Q: The target is a DUF4183 domain-containing protein from Paenibacillaceae, with this sequence: MPGLPGAQGLVGPPGAQGPVGPPGEQGPPGSVPGIEIIPTVNRYFFFPDTDLDLSDPVTVPAGEFINDEGGSVTEFAGIGLTSFNNLYINGIVQPGNSYDVSHDMLFFPSQSGVLFAETPIILETIQLTAKITNG

The starting minibinder is: RYARDEEGIRAALARELRGQLYPVIEREEMTEDQAEAQLEQLLEQYRHDPFLSAVVAEVLEDFRAWRRERRQ

Co-folded model of the target and the binder:
């Protein structure tokens, strides 16, 4: 069924985020080098101007989206080999095989359905990054 | 595409963590004992997160194997 953490989520918000506290409060004394896995979450919003019939493939450039701060974007951040994404259409999470995401576009392969005008289409990217910190 | 299944993301993250870890050991910025201890601490920290704990456990297992083989 859906992935382990949430619907295609991962270290997603509920329960999965465990006790990763502020870096300075974890583990042994702060002088020891640390290893961290850090999630970065981005959200992008698209409201179609017209109905988009998915019987033909549809490409929505990243430039059609705005970010959480209301700003325009040219590319989606948080896309990579260690990233998850979730797509919500009218608040409903979509199966991962119904769309594809790249740095510069959201793609819907040919399928049944219509994206009605003004329907909120929300892309959430979650990228996990491993890093070593000097103690 | 970049949106992979969970197994692919886990493998990529484990590879990324190893790619960060071994160079700091080779530059002597962290000892092998310190690295193993840090991985053990991280595994305990994530013990309630099945995805992250699996990533760390894989890296720790590989690290321990790597240490043993170098002593042979």
């Amino acid at each position: 069924m859906p992935g382990l953490p949430g619907a295609q989520g991962l270290v997603g918000p509920p329960g999965a985020q465990g006790p990763v506290g502020p870096p300075g409060e974890q583990g042994p004394p702060g002088s020891v080098p640390g290893i961290e896995i850090i999630p970065t979450v981005n959200r992008y919003f698209f409201f179609p101007d017209t109905d988009l019939d998915l019987s033909d493939p549809v490409t929505v450039p990243a430039g059609e989206f705005i970010n959480d701060e209301g700003g325009s974007v040219t590319e989606f951040a948080g896309i990579g080999l260690t990233s998850f994404n979730n797509l919500y259409i009218n608040g409903i999470v979509q199966p991962g095989n119904s769309y594809d995401v790249s740095h510069d576009m959201l793609f819907f392969p040919s399928q049944s359905g219509v994206l009605f005008a003004e329907t909120p289409i929300i892309l959430e990217t979650i990228q996990l990054t491993a890093k070593i910190t000097n103690g | 595409r970049y949106a992979r299944d969970e197994e692919g993301i886990r493998a990529a993250l484990a590879r990324e963590l190893r790619g960060q870890l071994y160079p700091v050991i080779e530059r002597e910025e962290m000892t092998e004992d310190q690295a193993e201890a840090q991985l053990e601490q991280l595994l305990e920290q994530y013990r309630h997160d099945p995805f992250l704990s699996a990533v760390v456990a894989e890296v720790l297992e590989d690290f321990r194997a790597w240490r043993r083989e170098r002593r042979q």

A: All structures and outcomes here are computed, and none has been checked by experiment.

Q: What happens when the binder takes A12G and V24P?

A: Predicted affinity falls sharply, and the starting design remains the reference. Both positions lie in the binder's first helix, where A12 rests against the target's L81 and V24 against its I132. The variant has no reliable pose. Glycine and proline both tend to destabilize helices, so either could be responsible.

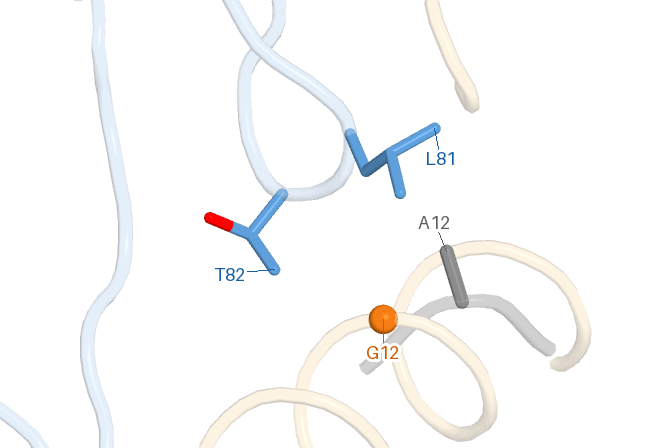
A12G beside target L81 and T82, with the old side chain gray, the new one orange and target residues blue. The close-ups each come from a single predicted structure, whose polar contacts are dashed; the description keeps to bonds found in a majority of the models.

Q: How do E16Q and L17F fare, in the same helix?

A: The pair ranks lower and is dropped. Binder Q16 keeps the glutamate's contact with target A130, hydrogen-bonds to its backbone and reaches T129. F17 adds target I37 to the leucine's partners, I35 and A130. However, the binder shifts, losing contacts with target D100, F84 and I132. Those losses may outweigh the local gains.

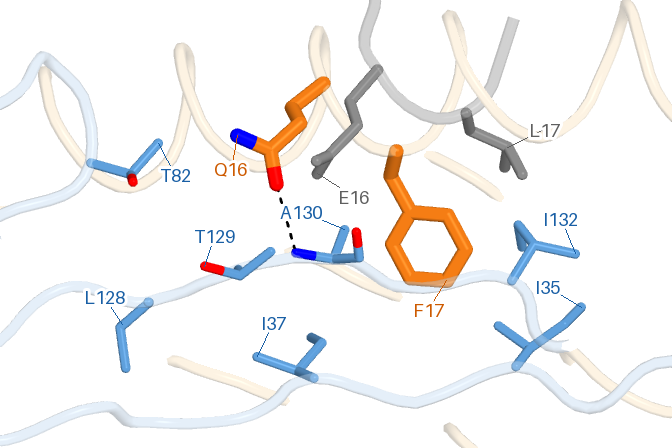
E16Q and L17F among target I35, I37, T129 and A130.

Q: What about F51Q, in the third helix?

A: It underperforms in silico, so F51 stays. The phenylalanine lies against the target's F84 and L128, whereas glutamine finds no lasting partner and the pose moves. A polar amide is probably a poor substitute for a ring beside those hydrophobic side chains.

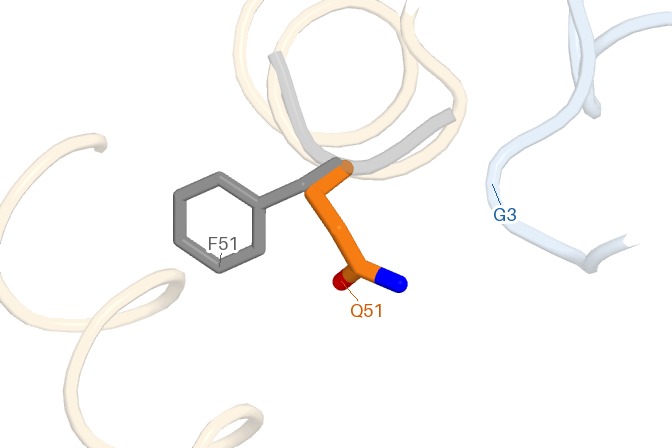
F51Q near target G3, with the old binder laid onto the new pose.

Q: And L17F together with Q38N?

A: This combination is predicted to be very damaging and is discarded. Binder Q38, in the second helix, touches target V32, P33 and I35 and hydrogen-bonds to the P33 backbone. The variant yields no trustworthy pose. Asparagine may be too short for that role, or phenylalanine too bulky at 17, but the round cannot separate them.

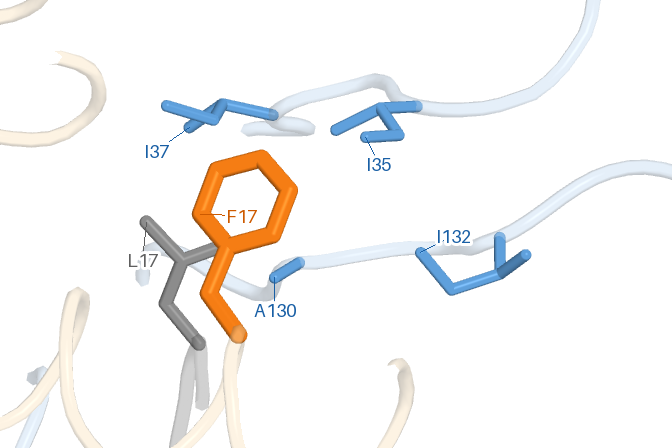
L17F with target I35, I37, A130 and I132.

Q: What does Y2P do in the binder's opening loop?

A: It is predicted to be tolerated, ranking about level, and the reference is unchanged. Tyrosine leans on target I79, while proline only grazes target D100. The binder moves and sheds a few other contacts, which suggests that this loop's starting arrangement contributes little.

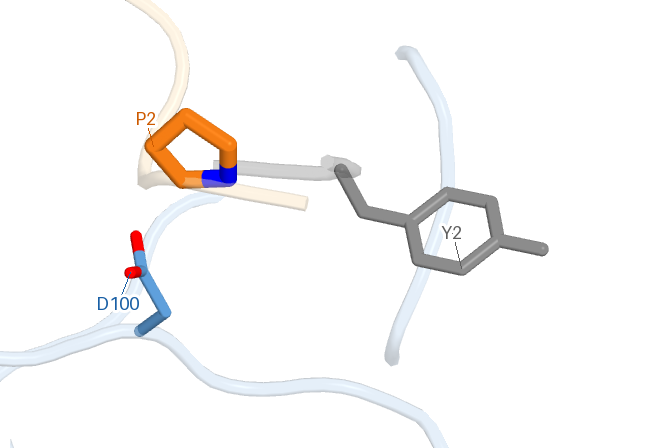
Y2P near target D100, with the old binder laid onto the new pose.

Q: How does the second helix respond to A37R, Q41R and Q45R?

A: Predicted affinity rises, and this becomes the reference. The contacts explain little. Binder position 37 has no stable partner before or after, 41 loses a faint touch on target G27, and R45 just brushes target E36. Positive charge near that glutamate may help, but no single arginine can be credited.

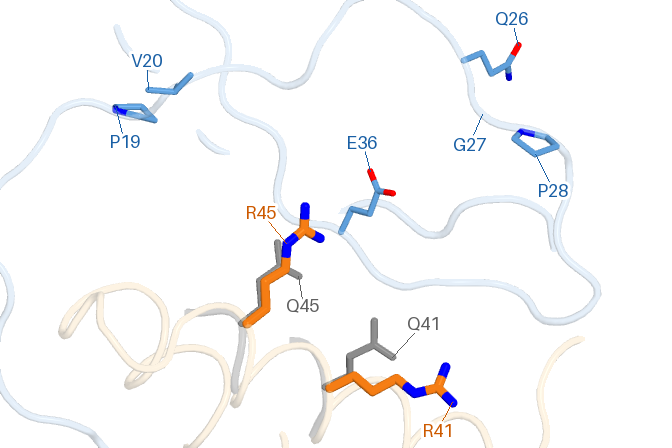
Q45R and Q41R with target residues including G27 and E36.

Q: What comes of Y46H, further along that helix?

A: It outperforms the reference in silico and is carried forward. Tyrosine sits against target I37, which the smaller histidine hardly reaches. As the pose adjusts, binder L42 gains contact with I37. The smaller ring may let the leucine settle against this hydrophobic strand residue.

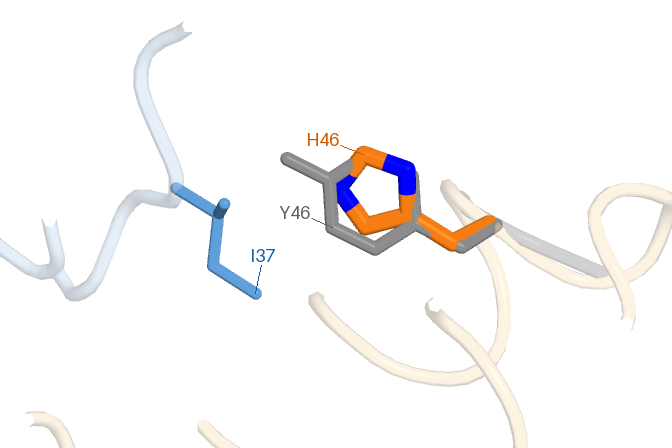
Y46H beside target I37, with the old binder laid onto the new pose.

Q: And M30G, in the loop between the first two helices?

A: The variant ranks far lower, so methionine is kept. Binder M30 nestles against the target's P33, and with glycine no dependable pose emerges. Removing the side chain takes away a nonpolar contact and probably loosens the loop that positions the helices.

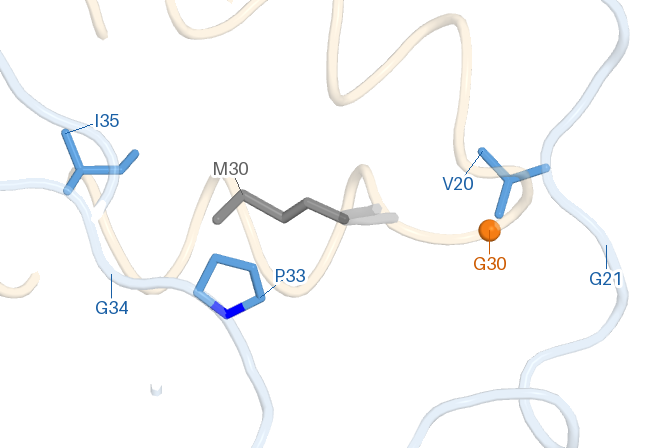
M30G near target P33, G34 and I35, with the variant laid onto the earlier pose.

Q: What is the effect of I9L, early in the first helix?

A: Predicted affinity is essentially unchanged, and it is not adopted in this round. Leucine retains isoleucine's contacts with target T82 and F84 and adds S83. Binder E16 gains a hydrogen bond to the target's A130 backbone, while binder Y2 and F51 lose contacts. Either hydrophobic shape seems to fit.

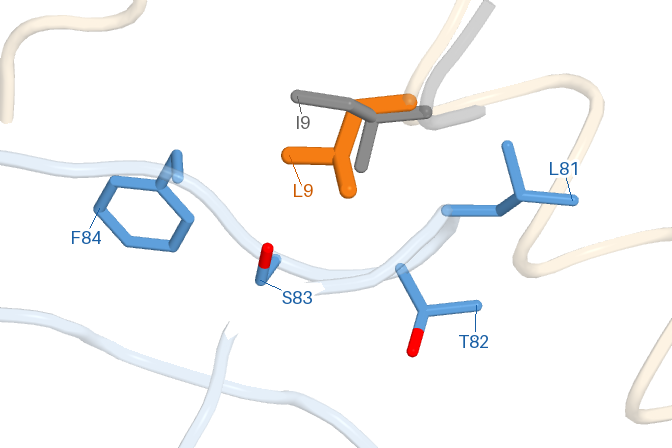
I9L against target L81, T82, S83 and F84.

Q: How does Q38F do?

A: It underperforms badly in silico and is set aside. In the reference, binder Q38 lies along target G34 and I35, but the phenylalanine variant cannot be placed with confidence. A rigid ring may not fit so close to the target's strand. Together with the round containing Q38N, this hints that glutamine's length and flexibility matter.

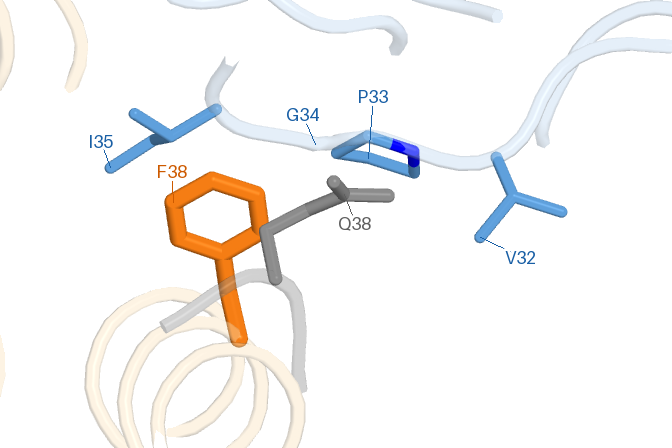
Q38F beside target V32, P33, G34 and I35.

Q: What about A3P and D5T, in the opening loop?

A: They rank about level with the reference, which stays. Neither binder position holds a lasting target contact before or after, which probably explains the tolerance. A shift gives binder E16 a hydrogen bond to the target's A130 backbone and separates binder Y2 from target G80.

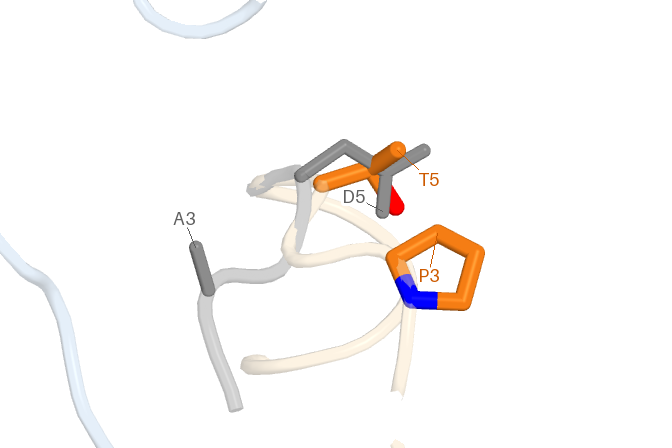
A3P and D5T, with the old binder laid onto the new pose and no target residue close enough to draw.

Q: What happens when R1Q accompanies I9L?

A: The pair is predicted to be advantageous and becomes the reference. Binder R1 only skims target V101, whereas Q1 makes a backbone-to-backbone hydrogen bond with target G80. Binder A3 bonds likewise to target S83, and binder Y2 leaves G80 to contact V101 and bond to its backbone. Position 9 still covers target T82 and F84. Since I9L alone is neutral, the gain plausibly comes from R1Q or the combination, through a better-seated loop.

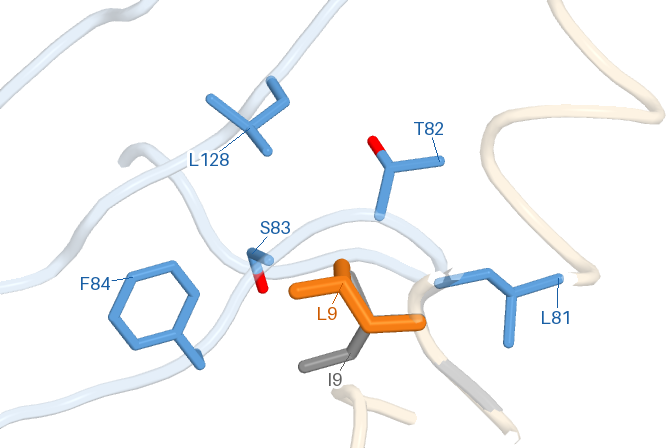
I9L with target T82, S83, F84 and L128.

Q: How do Q20F, Q34V and L42V turn out?

A: Predicted affinity falls steeply, and none is kept. In the binder's first helix, F20 adds target K131 to glutamine's partners, A130 and I132. In the second, position 34 stays marginal near target V32, and V42 still meets target I35 and I37. The pose shifts, however, and binder Y2, L13 and E16 lose target I79, I37 and T129, respectively. Valine's shorter reach and weaker helix preference may contribute, but the cause is not isolated.

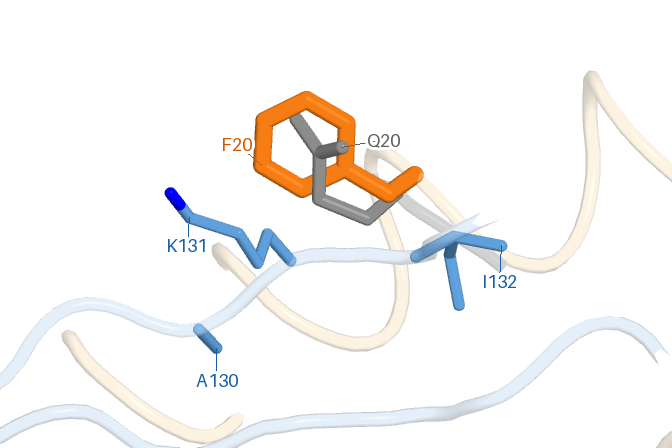
Q20F with target A130, K131 and I132, with the old binder laid onto the new pose.

Q: And L21K with R41P?

A: They are predicted to be strongly damaging, so the reference holds. Binder L21, in the first helix, contacts target I35, while lysine merely grazes target I132. In the current reference, binder R41 hydrogen-bonds to the I35 backbone and forms a salt bridge with target E36. Proline does neither and may kink the second helix. Both changes remove contacts with the same target strand, so either could matter.

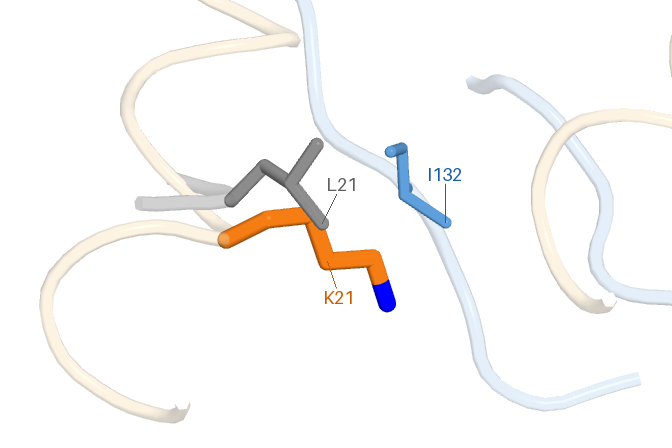
L21K near target I132, with the old binder laid onto the new pose.

Q: What do L9M, A12I and L17E do to the first helix?

A: The trio ranks much lower and is dropped. In the reference, binder L9 meets target T82 and F84, A12 meets L81, and L17 meets A130. No convincing pose survives the changes. A charge on this nonpolar face or crowding at 12 could be the cause, and methionine's part is unknown.

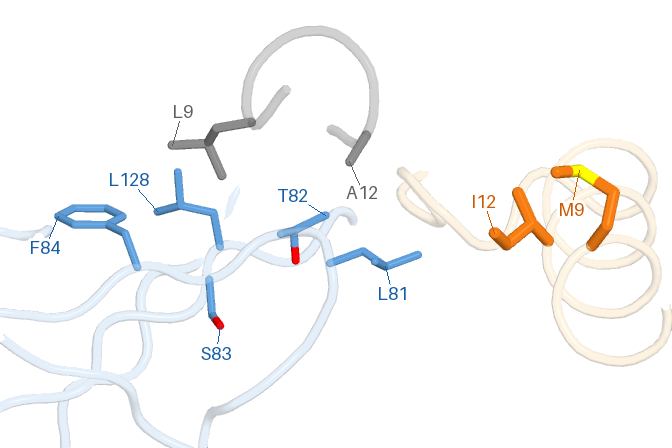
L9M and A12I near target L81, T82 and F84, with the variant laid onto the earlier pose.

Q: What follows from A3G and L52K?

A: Predicted affinity falls a long way, and both are left behind. Binder A3 shares a backbone hydrogen bond with target S83, and binder L52, in the third helix, rests on target I37. The variant's pose is uncertain. Glycine could still make that bond but may loosen the loop, while lysine would bring charge to a hydrophobic contact.

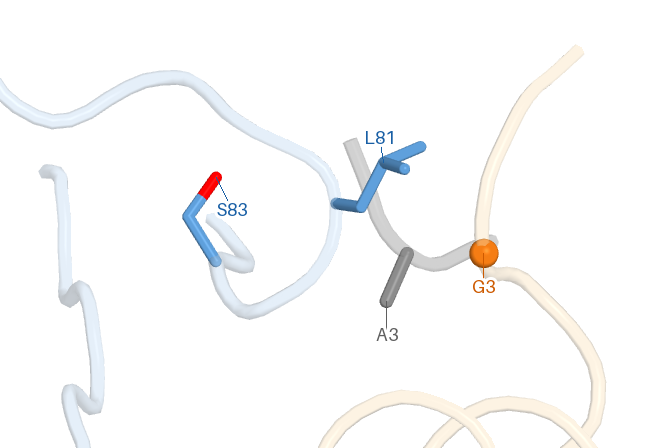
A3G near target L81 and S83, with the variant laid onto the earlier pose.

Q: How does A12H fare?

A: It ranks far lower, and alanine stays. Histidine keeps the contact with target L81 and adds T82, but the binder shifts. Its Q1 and A3 lose their backbone bonds to target G80 and S83, and its L9 leaves target F84. The larger side chain probably pushes this end out of place. Alanine may offer both compactness and helix stability, which would also fit the rounds containing glycine and isoleucine here.

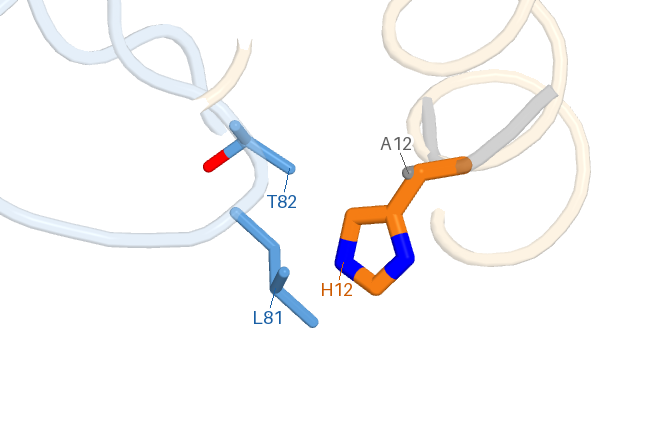
A12H beside target L81 and T82, with the old binder laid onto the new pose.

Q: Which design comes out best overall?

A: The one carrying R1Q, I9L, A37R, Q41R, Q45R and Y46H. It ranks far higher than the start, and its interface is predicted with confidence.

Its sequence is: QYARDEEGLRAALARELRGQLYPVIEREEMTEDQAERQLERLLERHRHDPFLSAVVAEVLEDFRAWRRERRQ

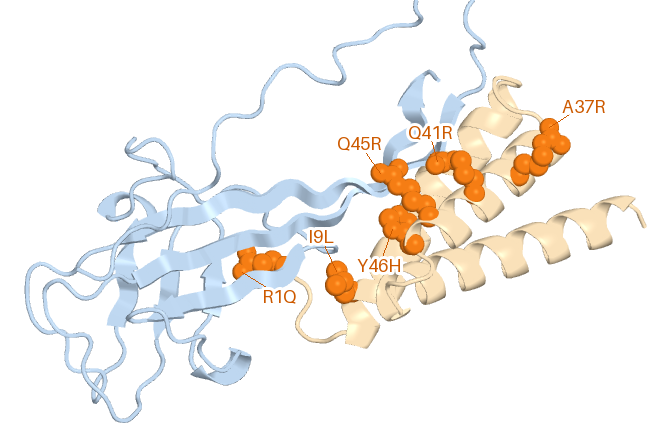
The final complex, with the target pale blue, the binder pale orange and side chains that differ from the start as orange spheres.

Q: What does this target want from a binder?

A: The predictions favor a largely hydrophobic face with polar anchors. Binder L13, L21, L39, L42 and L52 cover the target's I35 and I37, with M30 on target P33. Leucine or isoleucine at binder position 9 meets target T82 and F84, and a small alanine at 12 suits target L81. Binder E16, L17, Q20 and V24 line the target stretch from T129 to I132. Glutamine is favored at binder position 38, histidine over tyrosine at 46, and phenylalanine over glutamine at 51, although F51 has no steady target contact in the final model.

For anchors, the best model pairs binder R41 and R45 with target E36, and binder R4 with target D100. Its opening loop hydrogen-bonds to the backbone of target G80, S83 and V101.

The predictions argue against bulky rings at binder positions 12 and 38 and glycine at 30. Less certainly, because those changes come in groups, they disfavor phenylalanine at 17, charges at 17, 21 or 52, and proline or glycine within the helices. An extra local contact tends not to pay when it displaces the rest of the binder.